The site on this bacterial Rieske domain-containing protein consists almost entirely of loops, in which nonpolar side chains lie among charged residues, histidines and backbone polar groups. A binder has to cover the greasy surface without stranding polar atoms that would otherwise bond to water.

Target sequence: MVTEMVEEYTKICAEADISEGEVRTFDINGRPIAVAKYEGNIYAVDDICTHDGGDLGEGDVIKGQIQCPRHGARFDLKTGEVTRMPAVFAIETHEVKIVAGEVYVAVPA

The starting design was a three-helix minibinder of 68 residues: NEPTPEQREEYRRLARELNRRYREASGRHQRRFLRVYEVFMYYFTRAVMRGDYARAYRLFRLFLRAIQ

Predicted complex (target, then binder):
Amino acid sequence: MVTEMVEEYTKICAEADISEGEVRTFDINGRPIAVAKYEGNIYAVDDICTHDGGDLGEGDVIKGQIQCPRHGARFDLKTGEVTRMPAVFAIETHEVKIVAGEVYVAVPA
Amino acid sequence: NEPTPEQREEYRRLARELNRRYREASGRHQRRFLRVYEVFMYYFTRAVMRGDYARAYRLFRLFLRAIQ
Repeated sequence: MVTEMVEEYTKICAEADISEGEVRTFDINGRPIAVAKYEGNIYAVDDICTHDGGDLGEGDVIKGQIQCPRHGARFDLKTGEVTRMPAVFAIETHEVKIVAGEVYVAVPA
Repeated sequence: NEPTPEQREEYRRLARELNRRYREASGRHQRRFLRVYEVFMYYFTRAVMRGDYARAYRLFRLFLRAIQ
């Protein structure tokens, strides 16, 4: 029997606190999470680049992708899939919801 | 220095295949993967940073063959 895990949401900031194209890093349940706004949508992904551990929150948002500043690896913000060399492994994405103008992110404890 | 749209799409396909093989692999194959991966990533990163995408793709395809 497969049991669905219900993740706890953590409130991180007001939606308005994140500008279009901005990336901010939050420590959620001991995990560094990069949170980005692109075309009005908020995305949450692991902050650690799978190539060599670079901090994705120090990078850029480019056409729906987050780019690591170390070697330019890119990942799709919606799916976490690798979109640009030299990363080869996907990153994890995390569920986001907006309640009364506040951003919540689901990260397993 | 930027890859073409065709190169970007090919890379997405190659990366998806690699991720699939790793997830489906047995523990023994994952350990073999990691040994080969370190050598591959050294040369692959150098090729990418030099903008030698032809070599980078060749190395990636060789890596895929080496891990099954």

All structures and binding effects were computed rather than measured, and they may be mistaken. Each step made one mutation in the working design, the best binder so far, and was judged against it.

## Step 1: Ala15

Alanine 15, in helix 1, grazed target Val82 and Val88 and was mutated to methionine. The variant was predicted to be strongly affinity-lowering and was dropped. No reliable bound arrangement emerged, possibly because this spot had no room for a long side chain.

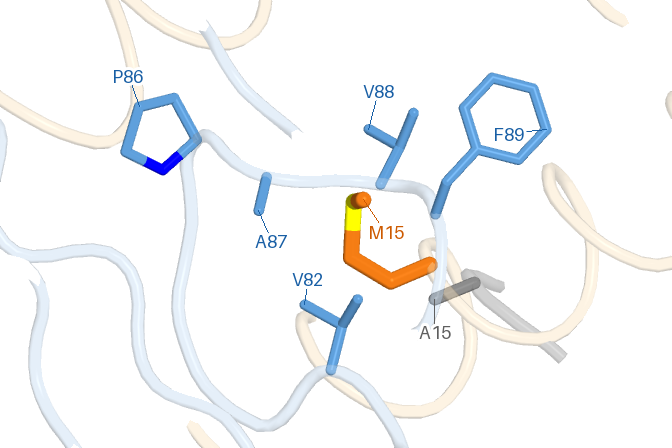
Alanine 15 (gray) to methionine (orange), overlaid on the earlier design's pose, with target Val82 and Pro86 through Phe89 in blue. Each close-up shows one of several predicted models, with close polar atoms joined by dashes; the text counts only contacts that most of the models share.

## Step 2: Met49

Methionine 49, in helix 2, lay against target His71 and was changed to arginine. The predicted hold was looser, so methionine stayed. The complex could not be modelled with confidence; a positive charge may be unwelcome beside this histidine.

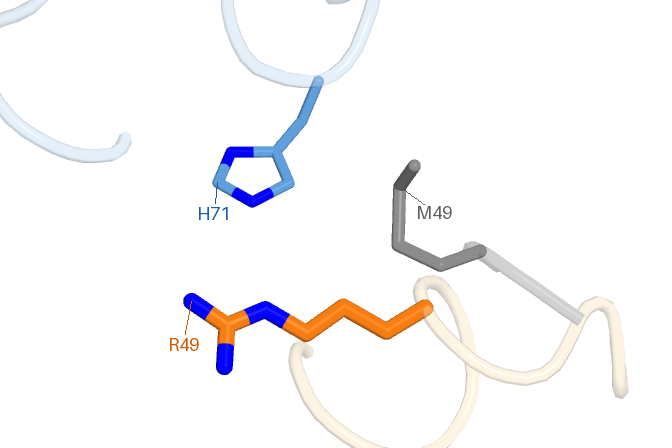
Methionine 49 to arginine, with target His71.

## Step 3: Arg8

Arginine 8, in helix 1, had no lasting target contact and was mutated to threonine. The modelled grip tightened greatly, and this became the working design. Thr8 only brushed target Thr83, but binder Pro3 gained target Met85, and binder Tyr11 added contact with target Thr83 and a hydrogen bond to the Arg84 backbone. Although some packing was lost elsewhere, the shorter, neutral residue probably let this end of the helix settle closer.

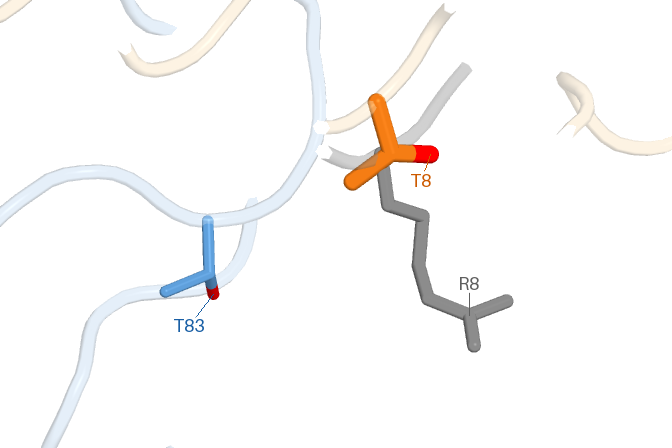
Arginine 8 to threonine, with target Thr83.

## Step 4: Tyr37

Tyrosine 37, in helix 2, rested on target Phe89 and was cut back to alanine. Binding was expected to be comparable, and tyrosine was retained. Ala37 still met Phe89, joined by binder Leu34 and Met41, which may have compensated for the missing ring.

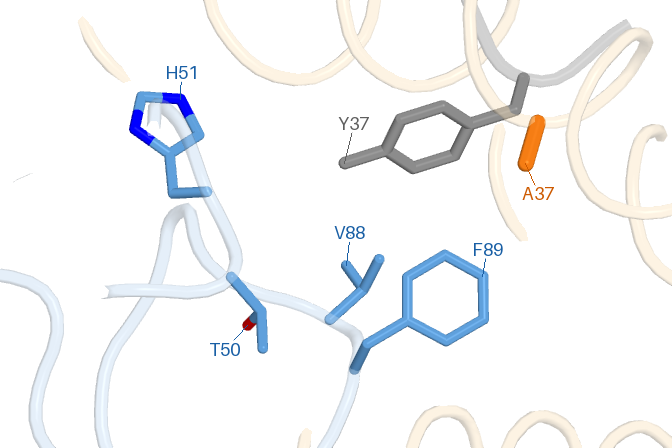
Tyrosine 37 to alanine, with target Thr50, His51, Val88 and Phe89.

## Step 5: Val48

Valine 48, in helix 2, contacted target Met85 and Pro86 and was mutated to isoleucine. With isoleucine in place, predicted binding fell, so valine stayed. Both contacts persisted and did not explain the decline, though the extra carbon may have crowded the fit.

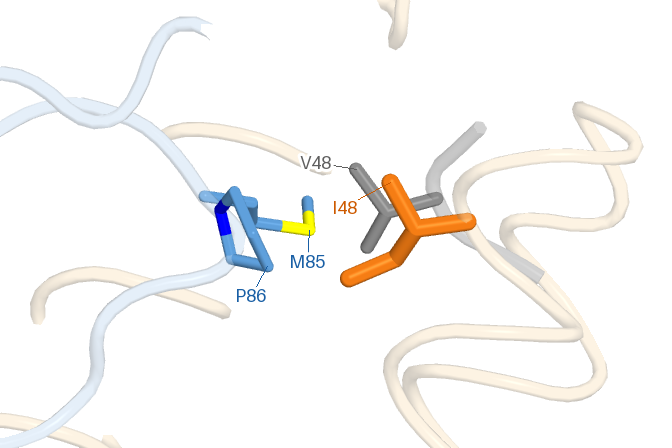
Valine 48 to isoleucine, with target Met85 and Pro86.

## Step 6: Phe33

Phenylalanine 33, in helix 2, by now had no consistent target contact and was changed to isoleucine. The variant was computed to be affinity-enhancing and was carried forward. Ile33 only skimmed target Phe89, but binder Leu34 now leaned on that ring, while binder Tyr37 reached target Val88 and hydrogen-bonded to the His51 backbone. Helix 2 may have seated better, outweighing contacts lost with target Glu81 and Val88 elsewhere.

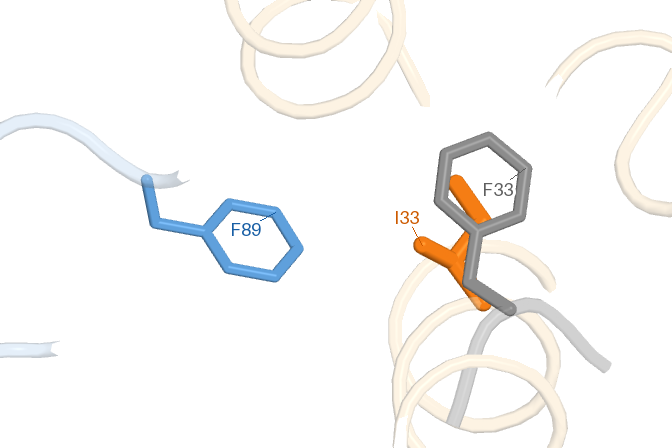
Phenylalanine 33 to isoleucine, with target Phe89.

## Step 7: Tyr53

Tyrosine 53, in helix 3, covered target Met85 and was mutated to phenylalanine. The predicted hold was neither tighter nor looser, and tyrosine remained. Phe53 kept the contact, suggesting that the hydroxyl added little.

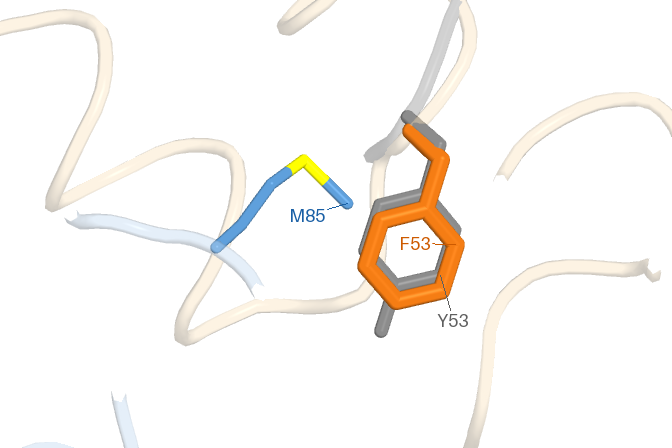
Tyrosine 53 to phenylalanine, with target Met85.

## Step 8: Asn19

Asparagine 19, in helix 1, hydrogen-bonded to the target backbone at Val88 and Ala90 and touched Phe89. On mutation to glutamine, the modelled grip loosened sharply, and asparagine was kept. Gln19 still touched Phe89 but lost both bonds, and distant salt bridges rearranged. One extra methylene probably put the amide out of register and shifted the binder.

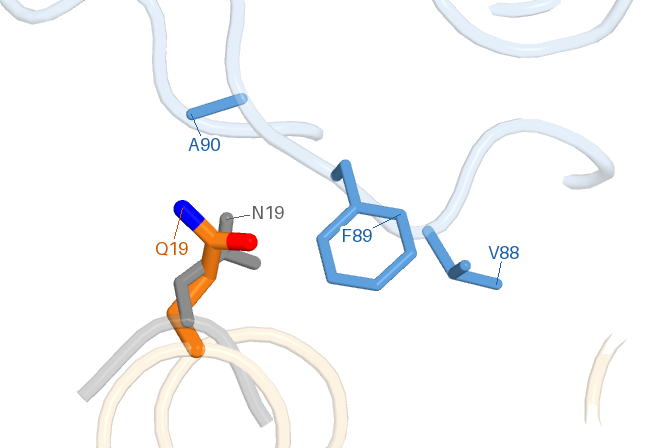
Asparagine 19 to glutamine, with target Val88, Phe89 and Ala90.

## Step 9: Phe44

Phenylalanine 44, in helix 2, sat against target Met85, Pro86 and Val88 and was changed to tryptophan. Binding was expected to be similar, and the mutation was not adopted. Trp44 kept these partners and hydrogen-bonded to the Pro86 backbone, a gain perhaps offset as binder Val48 left Pro86 and binder Met49 left target His71.

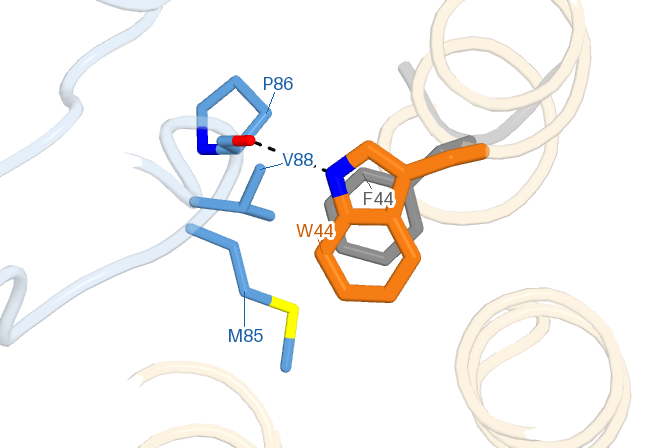
Phenylalanine 44 to tryptophan, with target Met85, Pro86 and Val88.

## Step 10: Thr8

Threonine 8, lightly touching target Thr83, was mutated to lysine. Predicted binding fell, so threonine stayed. Lys8 found no stable partner on the target. As with arginine, a long, positively charged side chain appeared to suit this position poorly.

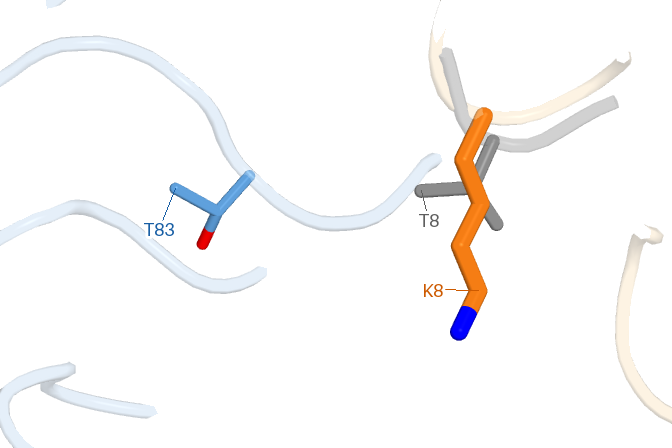
Threonine 8 to lysine, with target Thr83.

## Step 11: Tyr11

Tyrosine 11, in helix 1, lay along target Val82 through Met85 and hydrogen-bonded to the backbone of Arg84, Met85 and Ala87. Its mutation to tryptophan was predicted to be affinity-lowering and was discarded. Trp11 packed broadly but made none of those bonds, suggesting that more aromatic surface could not replace them.

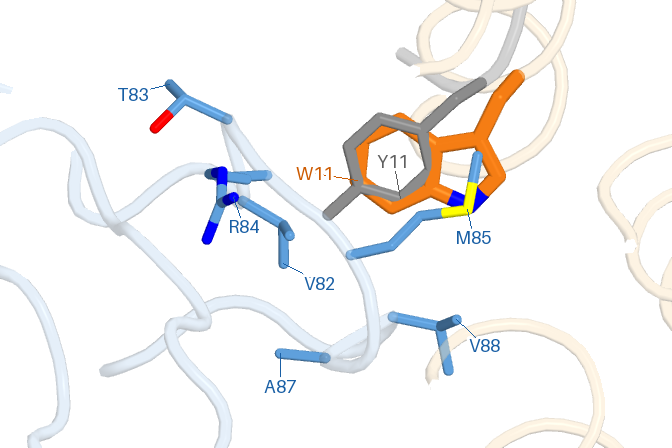
Tyrosine 11 to tryptophan, with target Val82 through Met85, Ala87 and Val88.

## Step 12: Tyr57

Tyrosine 57, in helix 3, pressed on target Met85 and was changed to leucine. The computed hold was tighter, and the mutation joined the working design. Leu57 scarcely reached Met85; binder Met41 regained target Val88, and binder Tyr37 lost its bond to target His51. Removing the bulky ring may have eased packing, though the contacts gave no clear explanation.

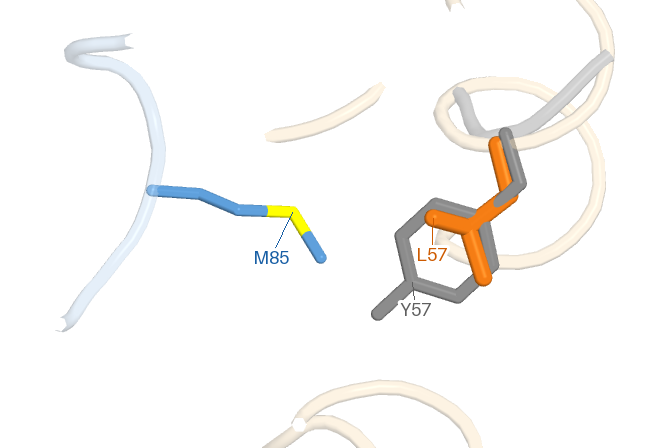
Tyrosine 57 to leucine, with target Met85.

## Step 13: Arg16

Arginine 16, in helix 1, made marginal contact with target Glu81 and was mutated to lysine. The modelled grip neither tightened nor loosened, and arginine remained. Lys16 offered the same charge and faint contact, which probably made the two interchangeable.

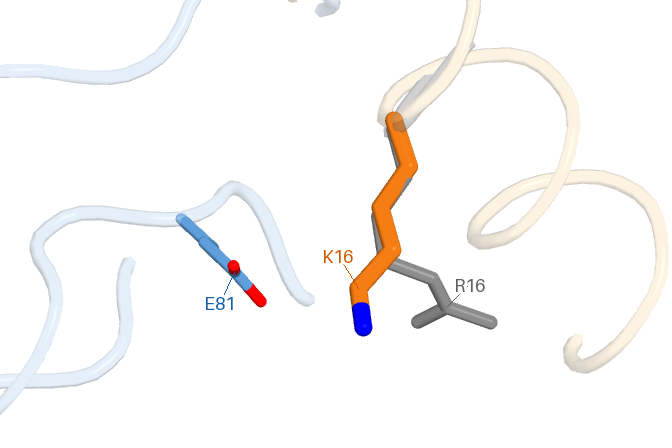
Arginine 16 to lysine, with target Glu81.

## Step 14: Thr45

Threonine 45, in helix 2, hydrogen-bonded to target His51 and was changed to aspartate. Binding was expected to be comparable, so threonine stayed. Asp45 preserved the bond, suggesting that either small polar side chain could partner the histidine.

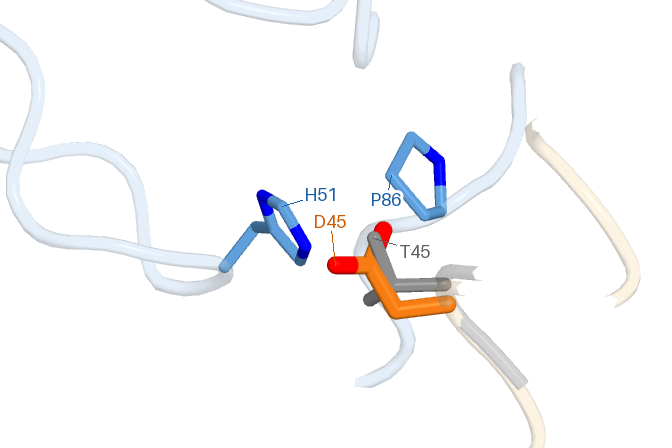
Threonine 45 to aspartate, with target His51 and Pro86.

## Step 15: Leu57

Leucine 57, at the fringe of target Met85, was mutated to serine. Predicted binding stayed level, and leucine was retained. Ser57 had no persistent target contact, so the earlier gain here probably came from removing tyrosine rather than adding leucine.

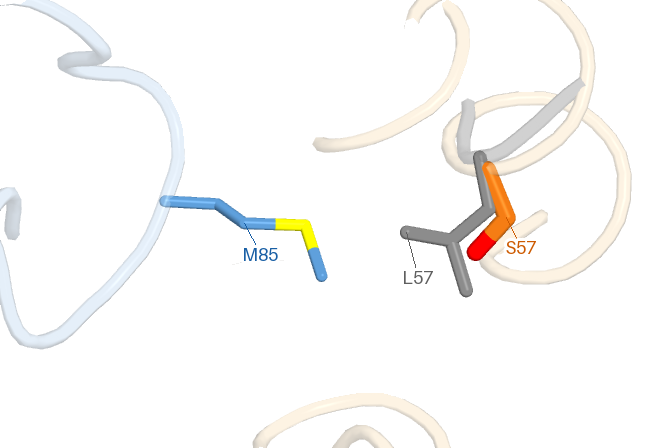
Leucine 57 to serine, with target Met85.

## Step 16: Arg12

Arginine 12, in helix 1, lay against target Thr83 and hydrogen-bonded to its backbone. Its mutation to valine was predicted to be affinity-preserving and was not taken up. Val12 merely grazed target Val82, implying that arginine's contacts brought little net benefit.

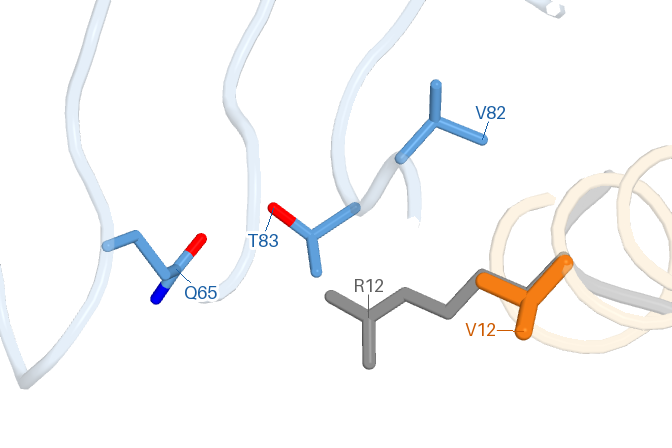
Arginine 12 to valine, with target Gln65, Val82 and Thr83.

## Step 17: Met41

Methionine 41, in helix 2, spanned target His51 and Val88 and was changed to isoleucine. The computed hold was about the same, and methionine stayed. Ile41 kept only His51, but binder Thr45 added packing on that histidine, perhaps balancing the loss.

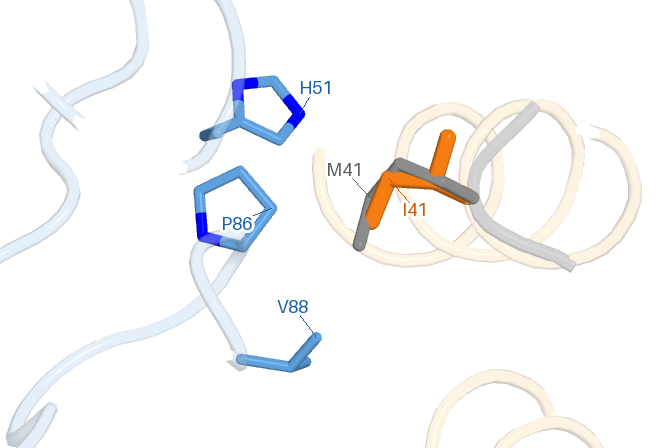
Methionine 41 to isoleucine, with target His51, Pro86 and Val88.

## Step 18: Leu34

Leucine 34, in helix 2, flanked target Phe89 and was mutated to isoleucine. The modelled grip was essentially unchanged, and leucine remained. Ile34 met the same ring, which apparently accepted either branching pattern.

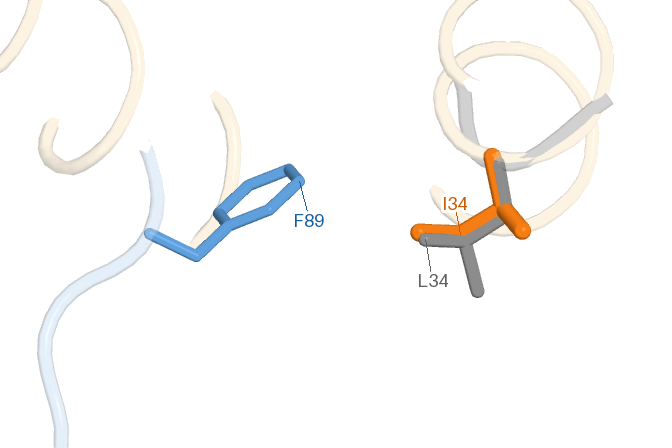
Leucine 34 to isoleucine, with target Phe89.

## Step 19: Arg12

Arginine 12, still packed against and bonded to target Thr83, was changed to leucine. With leucine in place, predicted binding stayed level, and arginine was kept. Leu12 retained the packing without the hydrogen bond, again suggesting that the bond was dispensable.

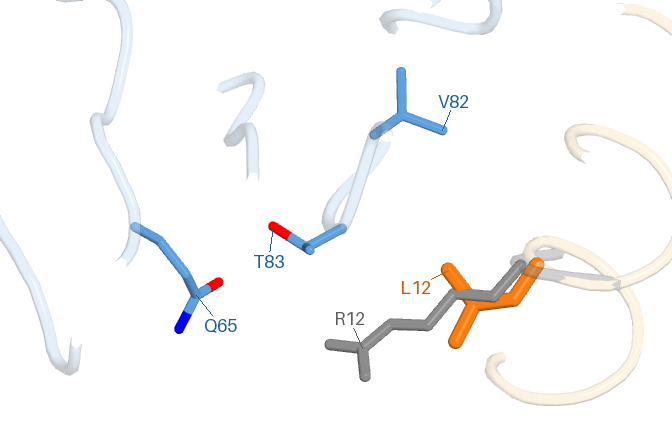
Arginine 12 to leucine, with target Gln65, Val82 and Thr83.

## The resulting design

The best design combined arginine 8 to threonine, phenylalanine 33 to isoleucine and tyrosine 57 to leucine. It was predicted to bind far better than the start, with a confidently modelled interface.

Final sequence: NEPTPEQTEEYRRLARELNRRYREASGRHQRRILRVYEVFMYYFTRAVMRGDYARALRLFRLFLRAIQ

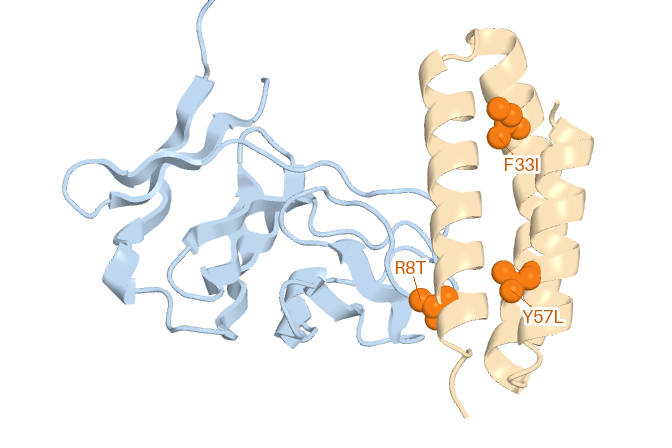
The final complex, with the target pale blue, the binder pale orange and side chains that differ from the start as orange spheres.

The predictions favored a binder that both covered the target loop from Val82 to Ala90 and bonded to its backbone. Binder Tyr11 and Asn19 supplied the key hydrogen bonds, which larger relatives lost. Nonpolar cover came from an aromatic residue at binder position 44 and valine at 48 over target Met85 and Pro86, with another ring at 53 beside Met85. Binder Leu18, Tyr22, Phe40 and Phe60, all left unvaried, lined target Val88 and Phe89. A small hydrogen-bonding residue at binder position 45 suited target His51, while positions 12, 16, 34, 37 and 41 tolerated the replacements tried.

At the margins, the predictions favored smaller binder residues: threonine at 8, isoleucine at 33, and leucine or serine at 57. They disfavored long, positively charged side chains at 8, arginine at 49, and added bulk at 11, 15, 19 and 48.